A nanobody against a Trm112p-like protein from Bacteroidota

The site on this Trm112p-like protein from Bacteroidota poses a mixed chemical problem. It is mostly loop, flanked by helix and strand, and its isoleucines, leucines and prolines lie among charged side chains and polar backbone. A binder has to cover the greasy parts without stripping water from polar groups that it cannot then satisfy.

The target sequence: MKKDLINKLCCPFDKNELELQIFAEDLSEDIREGILICPSCKRYYPIIHGIPIMSPDEYREKELELPIINRWKNQLKTSTVENFRVIEK

The starting nanobody: QVQLQESGGGLVQPGGSLRLSCAASGSISSLLYMGWYRQPPGKQREWVATIFSTGGIIYADSVKGRFAISRDNAKNTVYLQMNDLKPEDTAVYYCNARDYYHYSWGQGTQVTVSS

Structure prediction before any mutation:
């Protein structure tokens, strides 16, 4: 995912701007792992293998995403995640 | 929106192998990711494996080490190589695909693992 793509993305649910946290980049500085968070509805959209997972909840798979999110837990700026949403302390 | 057609299902003995194919009606190189799901008899559909357009691959724990997902962009086809098959792998197997605008499913192919 190119870094400037964030300027073209919005929350697919409420169309607000997304906040980006980067966890890994490749040698070209393209984002390989990261998380997009809507500050309004608290939905998150993980970036996995360079692809932002921006599907509606019914098309998302917890078994696919949670092991990967758990690898990021020490790097997350928020405390935890639940039901495709961040839980702030 | 791409159309998907699964093939390669059938009856196989425990410990056997099958290779499923998912042919797309258009180029798969523009898709964000493709994957396989399965629905065992009397159960809900469950995720099996995903291949991303960037080459990344993720498997469900129940199939790790036995199944291998791959793709051939020239043939617009995604494969699922299933080895060391067990009776609990019996299901209808579905291919799916995601682009920026659409989420597509195939019609499914039956896999039966029985002696």

All structures and effects here came from computation, and none from experiment. Residues are numbered sequentially along each chain, without antibody numbering conventions. Every mutation was in the nanobody, and each round was built on, and compared with, the best design so far.

The first round combined I57->L in CDR2 with Y103->P in CDR3. I57 had grazed the target's H49, and Y103 had rested against its Y59. Predicted engagement of the target intensified, and both mutations were carried forward. The new residues kept the same partners, while the binder's H102 also settled against Y59. Proline restricts the backbone and may have steadied the loop, though the two mutations were never tested apart.

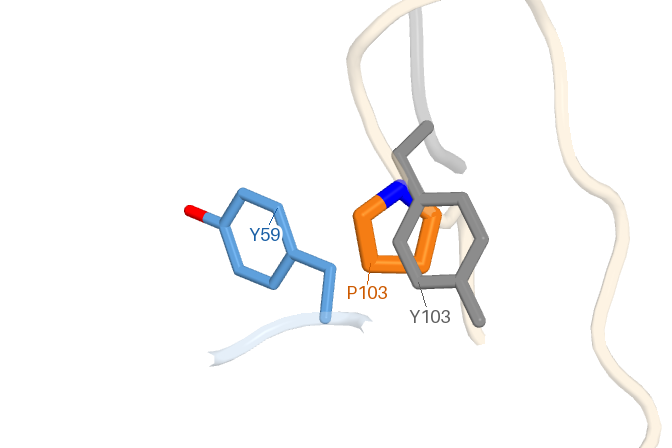
Y103->P beside target Y59, with the old side chain in gray, the new one in orange and target residues in blue, as in all the close-ups. Only one of the repeated predictions is pictured each time, with dashes for its possible hydrogen bonds; the text goes by what most predictions agree on, which may be fewer bonds.

Next came I58->V, at a CDR2 position that touched the target's helical L64 and I68. The model suggested higher affinity than before, so this became the best design so far. The valine, shorter by one carbon, kept only I68, and the binder's framework Y37 lost its contact with target E61. These contacts do not explain the gain.

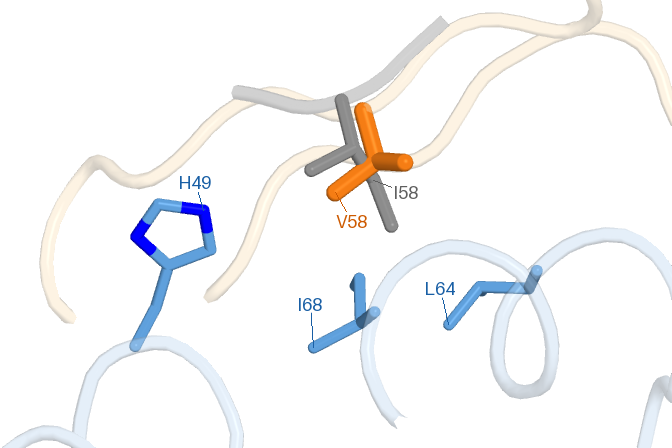
I58->V with target H49, L64 and I68.

In the third round, Y100->K changed a CDR3 residue whose backbone hydrogen-bonded to target S55. With lysine in the binder, predicted affinity fell, and the mutation was dropped. The pose shifted, K100 lay against target I51 without the S55 bond, and framework W47 came away from target E61. A flexible, charged side chain was probably a poor substitute for a ring beside this largely nonpolar stretch.

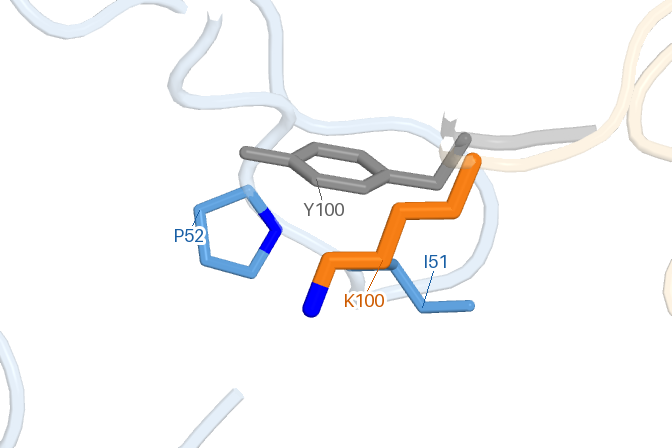
Y100->K with target I51 and P52, the old binder laid onto the new pose.

Y33->L then replaced a CDR1 tyrosine that sat against target I53. The variant's predicted affinity was roughly maintained, and the best design so far stayed as it was. Leucine still reached I53, although the binder's V58 lost target I68. Apparently neither the ring nor the hydroxyl was essential here.

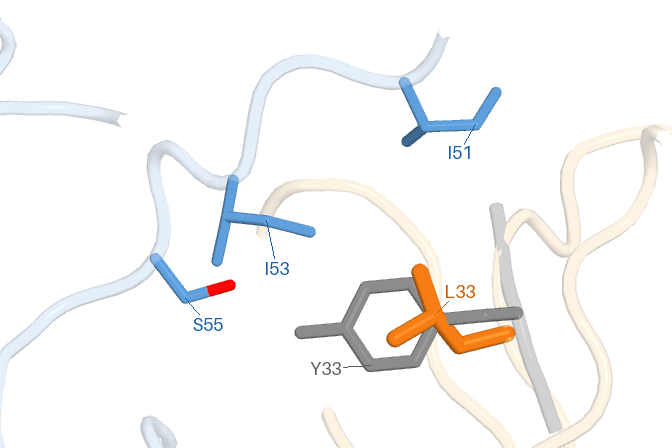
Y33->L with target I51, I53 and S55.

The fifth round paired Y33->L, at that same contact with target I53, with R98->L in CDR3. R98 had lain along target Y59 and hydrogen-bonded to its backbone. Applied to the best design so far, the pair was predicted to disfavor binding and was not kept. The nanobody took a different pose, with L33 just brushing target I68 and L98 making no consistent contact. Since Y33->L alone had been neutral, losing the arginine was the likelier cause, as a leucine side chain cannot donate a hydrogen bond.

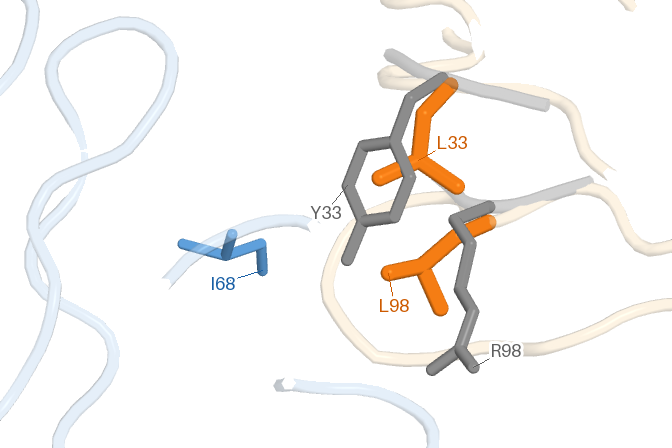
Y33->L and R98->L with target I68, the old binder laid onto the new pose.

With T54->L the run returned to CDR2, where the threonine hydrogen-bonded to the backbone of target H49 and touched I51. Computed engagement waned, and threonine was retained. Leucine met the target's G50 and I51, and the binder's Y37 gained a hydrogen bond to target E61, but the bond to H49 was gone. Extra nonpolar contact seemingly did not repay the loss of a hydroxyl that satisfied the target's backbone.

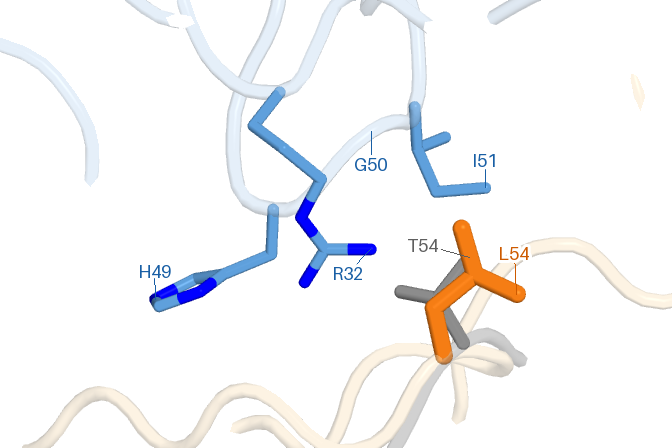
T54->L with target R32, H49, G50 and I51.

Round seven combined Y33->L with H102->Y in CDR3. Y33 had been against target I53, and H102 by then only skimmed target Y59. The model put affinity higher than before, and both mutations entered the best design so far. Y102 lay against the target's P56 and Y59, while L33 merely grazed I51. In the binder's framework, Y37 touched and hydrogen-bonded to target E61, and the backbone of D61 bonded to target E63, though V58 lost target I68. Given the neutrality of Y33->L alone, the larger ring at 102 plausibly helped by covering a proline and an aromatic residue, but it was never tried by itself.

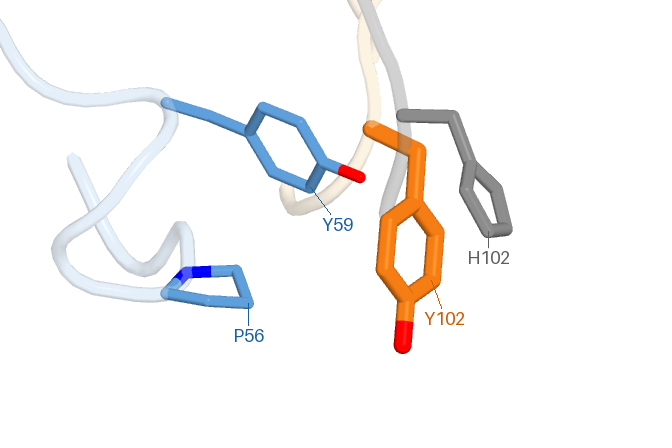
H102->Y with target P56 and Y59.

S53->M lengthened a CDR2 residue that was only marginally in contact with target I51. With methionine in place, predicted affinity held about level, and the serine stayed. The longer side chain was just as marginal against I51, which suggests that this position offered little additional surface to bury.

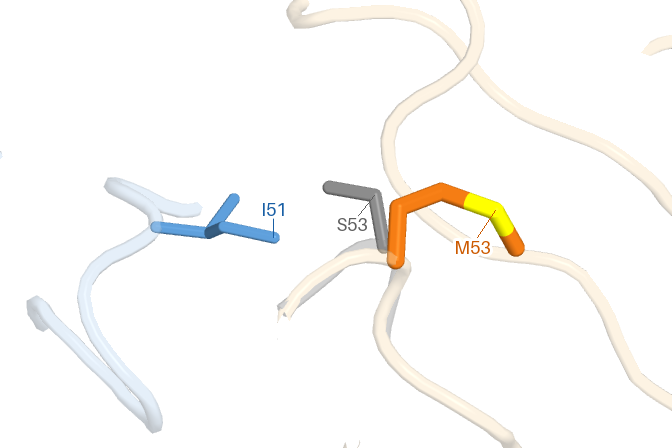
S53->M with target I51.

The ninth round joined S53->A, at that light contact with target I51, to P103->N, where proline rested on target Y59. The variant's predicted affinity decreased sharply, and it was set aside. Both new residues kept their partners, and the binder's Y100 gained target M54. However, the framework hydrogen bonds from Y37 to target E61 and from D61 to target E63 disappeared, along with the close approach of those last two like charges. A looser CDR3 might have unsettled the wider interface, but the blame cannot be assigned to either mutation.

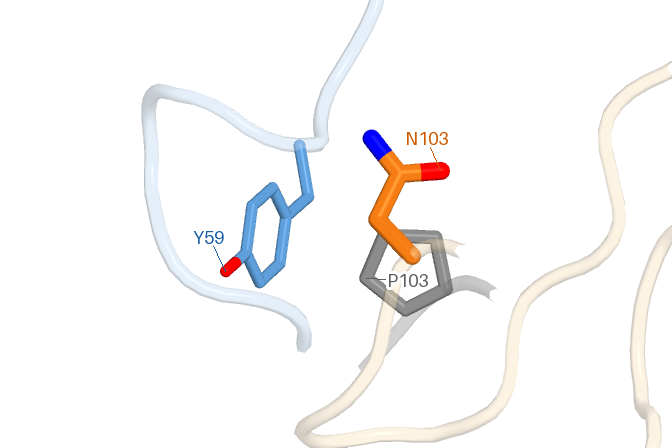
P103->N with target Y59.

Y100->N and Y101->D were then made together in CDR3. At this stage Y100 touched target P52, while Y101 covered target P12 and M54 and bonded through its backbone to S55. The pair was predicted to disfavor binding strongly and was discarded. In a shifted pose, the backbone of N100 bonded to S55, and D101 only brushed S55, P56 and Y59. The binder's W47, T50 and F52 also lost target E61, L64 and I53, respectively. Small polar side chains were probably ill suited to the proline and methionine surface that the two rings had covered.

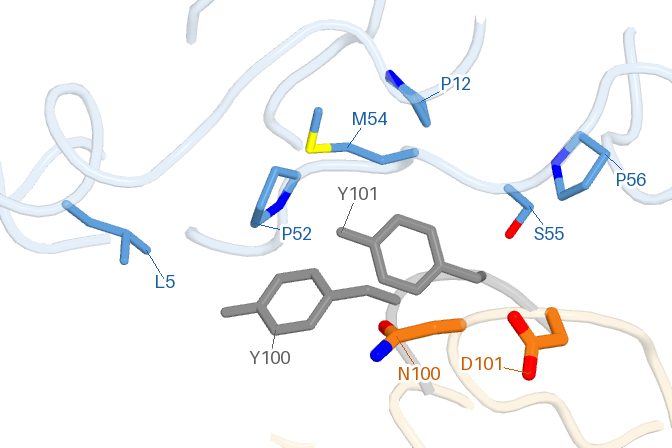
Y100->N and Y101->D with target L5, P12, P52, M54, S55 and P56.

Round eleven made F52->L in CDR2, where the phenylalanine nestled among the target's I48, H49, I51 and I53. Predicted engagement waned drastically, and the mutation was rejected. The model could not place the variant reliably, so there were no new contacts to read. Leucine is also hydrophobic, which suggests that the size and flat shape of the ring mattered as well.

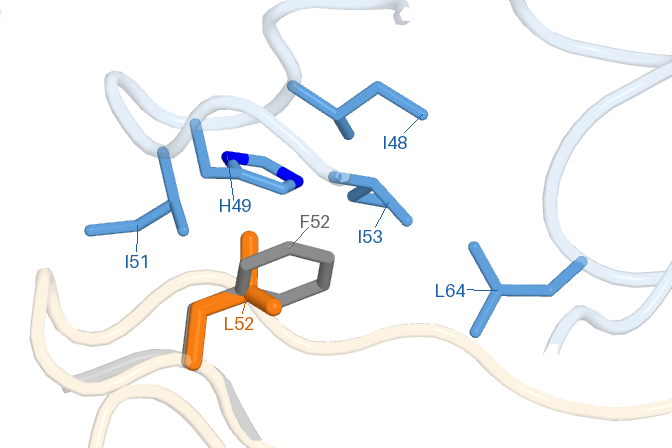
F52->L with target I48, H49, I51, I53 and L64, the variant laid onto the earlier design's pose.

F52->D was next combined with Y101->H, altering both the ring in that isoleucine cluster and the one over target P12 and M54. The model left affinity far lower than before, and neither was kept. The nanobody docked differently, with D52 against the target's P67 and I68 and salt-bridged to its R71, while H101 scarcely reached target S55. Burying a carboxylate among isoleucines is costly, which may explain the move, although the histidine could have contributed.

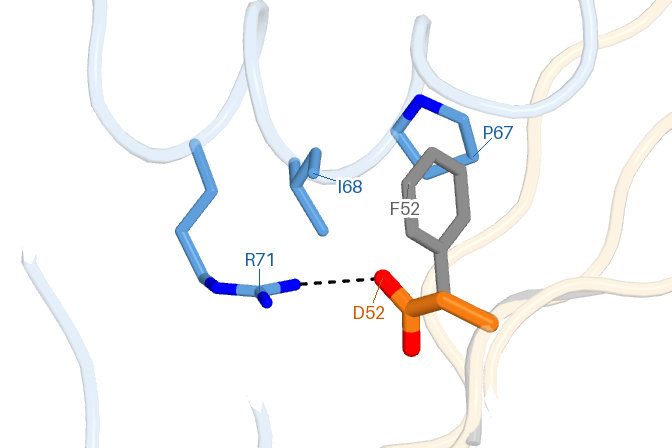
F52->D with target P67, I68 and R71, the old binder laid onto the new pose.

The thirteenth round introduced T54->W and G56->L into CDR2. T54 had bonded to the backbone of target H49 and touched I51, and G56 had lain at the fringe of H49. With both in the binder, predicted affinity fell steeply, no trustworthy pose emerged, and the pair was dropped. Tryptophan removed the threonine hydroxyl, as leucine had earlier, and either bulky residue might have crowded the target's loop.

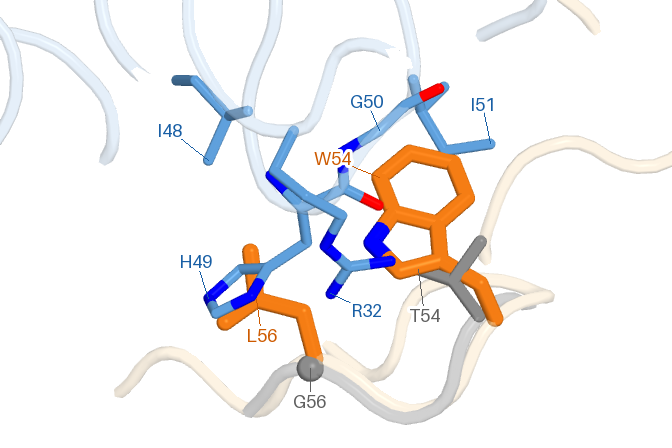
T54->W and G56->L with target R32, I48, H49, G50 and I51, the variant laid onto the earlier design's pose.

V58->F and Y102->F followed. V58 now sat against target L64, and Y102 against target P56 and Y59. The variant's computed affinity was essentially maintained, so it did not replace the best design so far. F58 spread across the target's I48, H49, L64 and I68, the binder's F52 gained L64, and its T54 and the backbone of G56 made new hydrogen bonds to H49. F102, meanwhile, had no lasting contact. Gains in CDR2 may have offset a loss in CDR3, but neither mutation was tested alone.

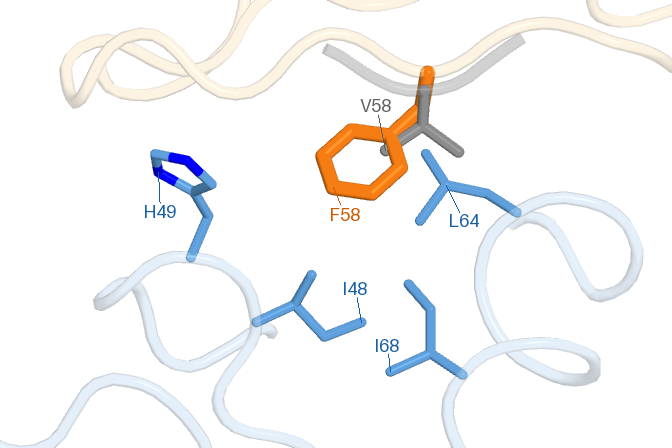
V58->F with target I48, H49, L64 and I68.

In round fifteen, L33->R accompanied P103->G. The leucine had been grazing target I51, and the proline rested on target Y59. Together they were predicted to disfavor binding heavily, left the complex without a dependable pose, and were abandoned. A charge beside the isoleucines could have been responsible, as could the flexibility that glycine gave CDR3.

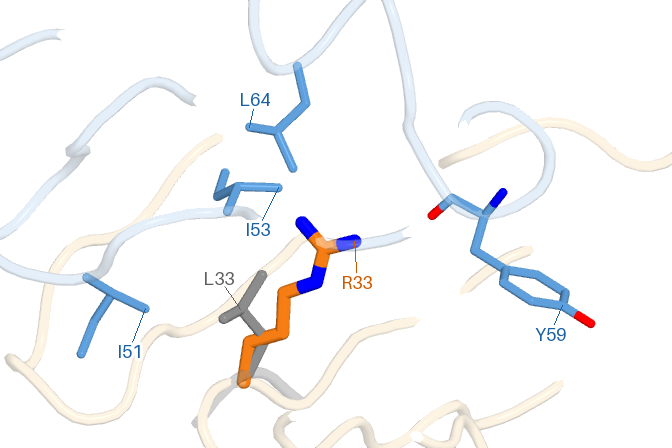
L33->R with target I51, I53, Y59 and L64, the variant laid onto the earlier design's pose.

F52->H put a different ring at the position contacting target I48, H49, I51 and I53. Modelled engagement waned severely, the placement became uncertain, and phenylalanine stayed. Histidine is flat but smaller and more polar, so aromatic character alone did not seem to suffice.

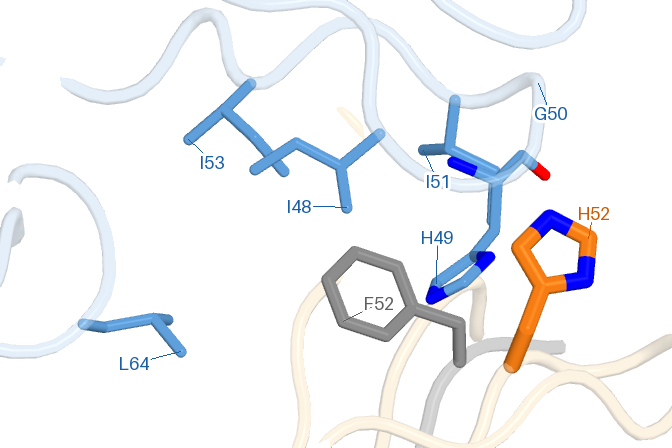
F52->H with target I48, H49, G50, I51, I53 and L64.

Round seventeen paired F52->A, in the same cluster, with L57->R, where leucine had lightly touched target H49. The model suggested much lower affinity and offered no convincing pose, so neither was retained. Removing the ring would fit the other results at 52, though the arginine's share is unknown.

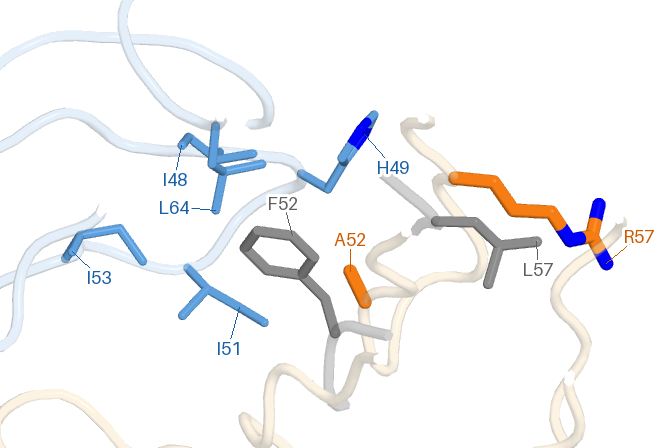
F52->A and L57->R with target I48, H49, I51, I53 and L64.

F52->L was then tried with S53->A, changing the ring among the target's isoleucines and its neighbor at the edge of target I51. Predicted affinity fell a long way, again without a credible pose, and the pair was discarded. F52->L had done this by itself, and the alanine evidently offered no rescue.

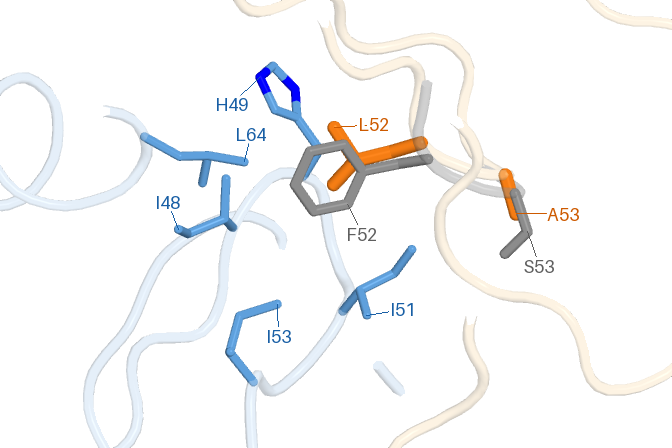
F52->L and S53->A with target I48, H49, I51, I53 and L64.

The best design overall was the one from round seven, carrying Y33->L, I57->L, I58->V, H102->Y and Y103->P. It was predicted to bind far better than the start, although its modelled interface was only moderately confident.

The final nanobody: QVQLQESGGGLVQPGGSLRLSCAASGSISSLLLMGWYRQPPGKQREWVATIFSTGGLVYADSVKGRFAISRDNAKNTVYLQMNDLKPEDTAVYYCNARDYYYPSWGQGTQVTVSS

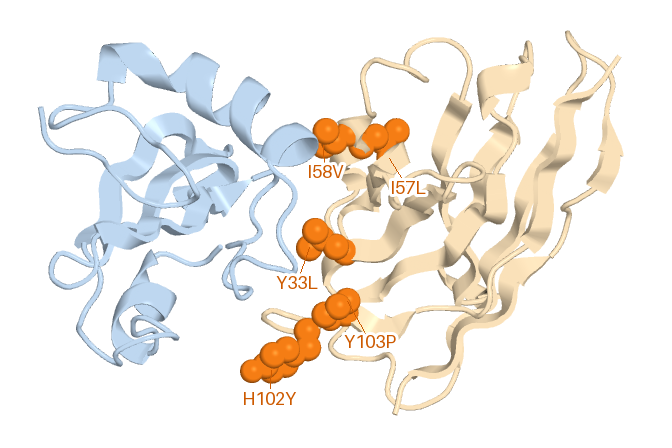
The final complex, with the target in pale blue, the binder in pale orange and the side chains that differ from the start as orange spheres.

For this target, the predictions favor above all a large nonpolar ring at binder position 52, where phenylalanine meets the target's I48, H49, I51 and I53. Beside it they favor a small hydrogen-bonding side chain, T54, directed at the backbone of target H49. In CDR3 they favor R98 bonding to target S55 and the Y59 backbone, tyrosines at 100 to 102 covering the target's P12, P52, M54, P56 and Y59, and proline at 103, although much of that evidence came from paired mutations. The binder's Y37, W47, T50, V58 and D61 complete the modelled interface along target E61, E63 and L64, but of these only 58 was varied, and valine did better there than isoleucine.

There appears to be some latitude at binder position 33, for tyrosine or leucine, and at 53, for serine or methionine. The predictions argue against smaller or more polar residues at 52, bulky hydrophobic ones at 54, leucine in place of R98, and charged or small polar replacements for the tyrosines at 100 and 101.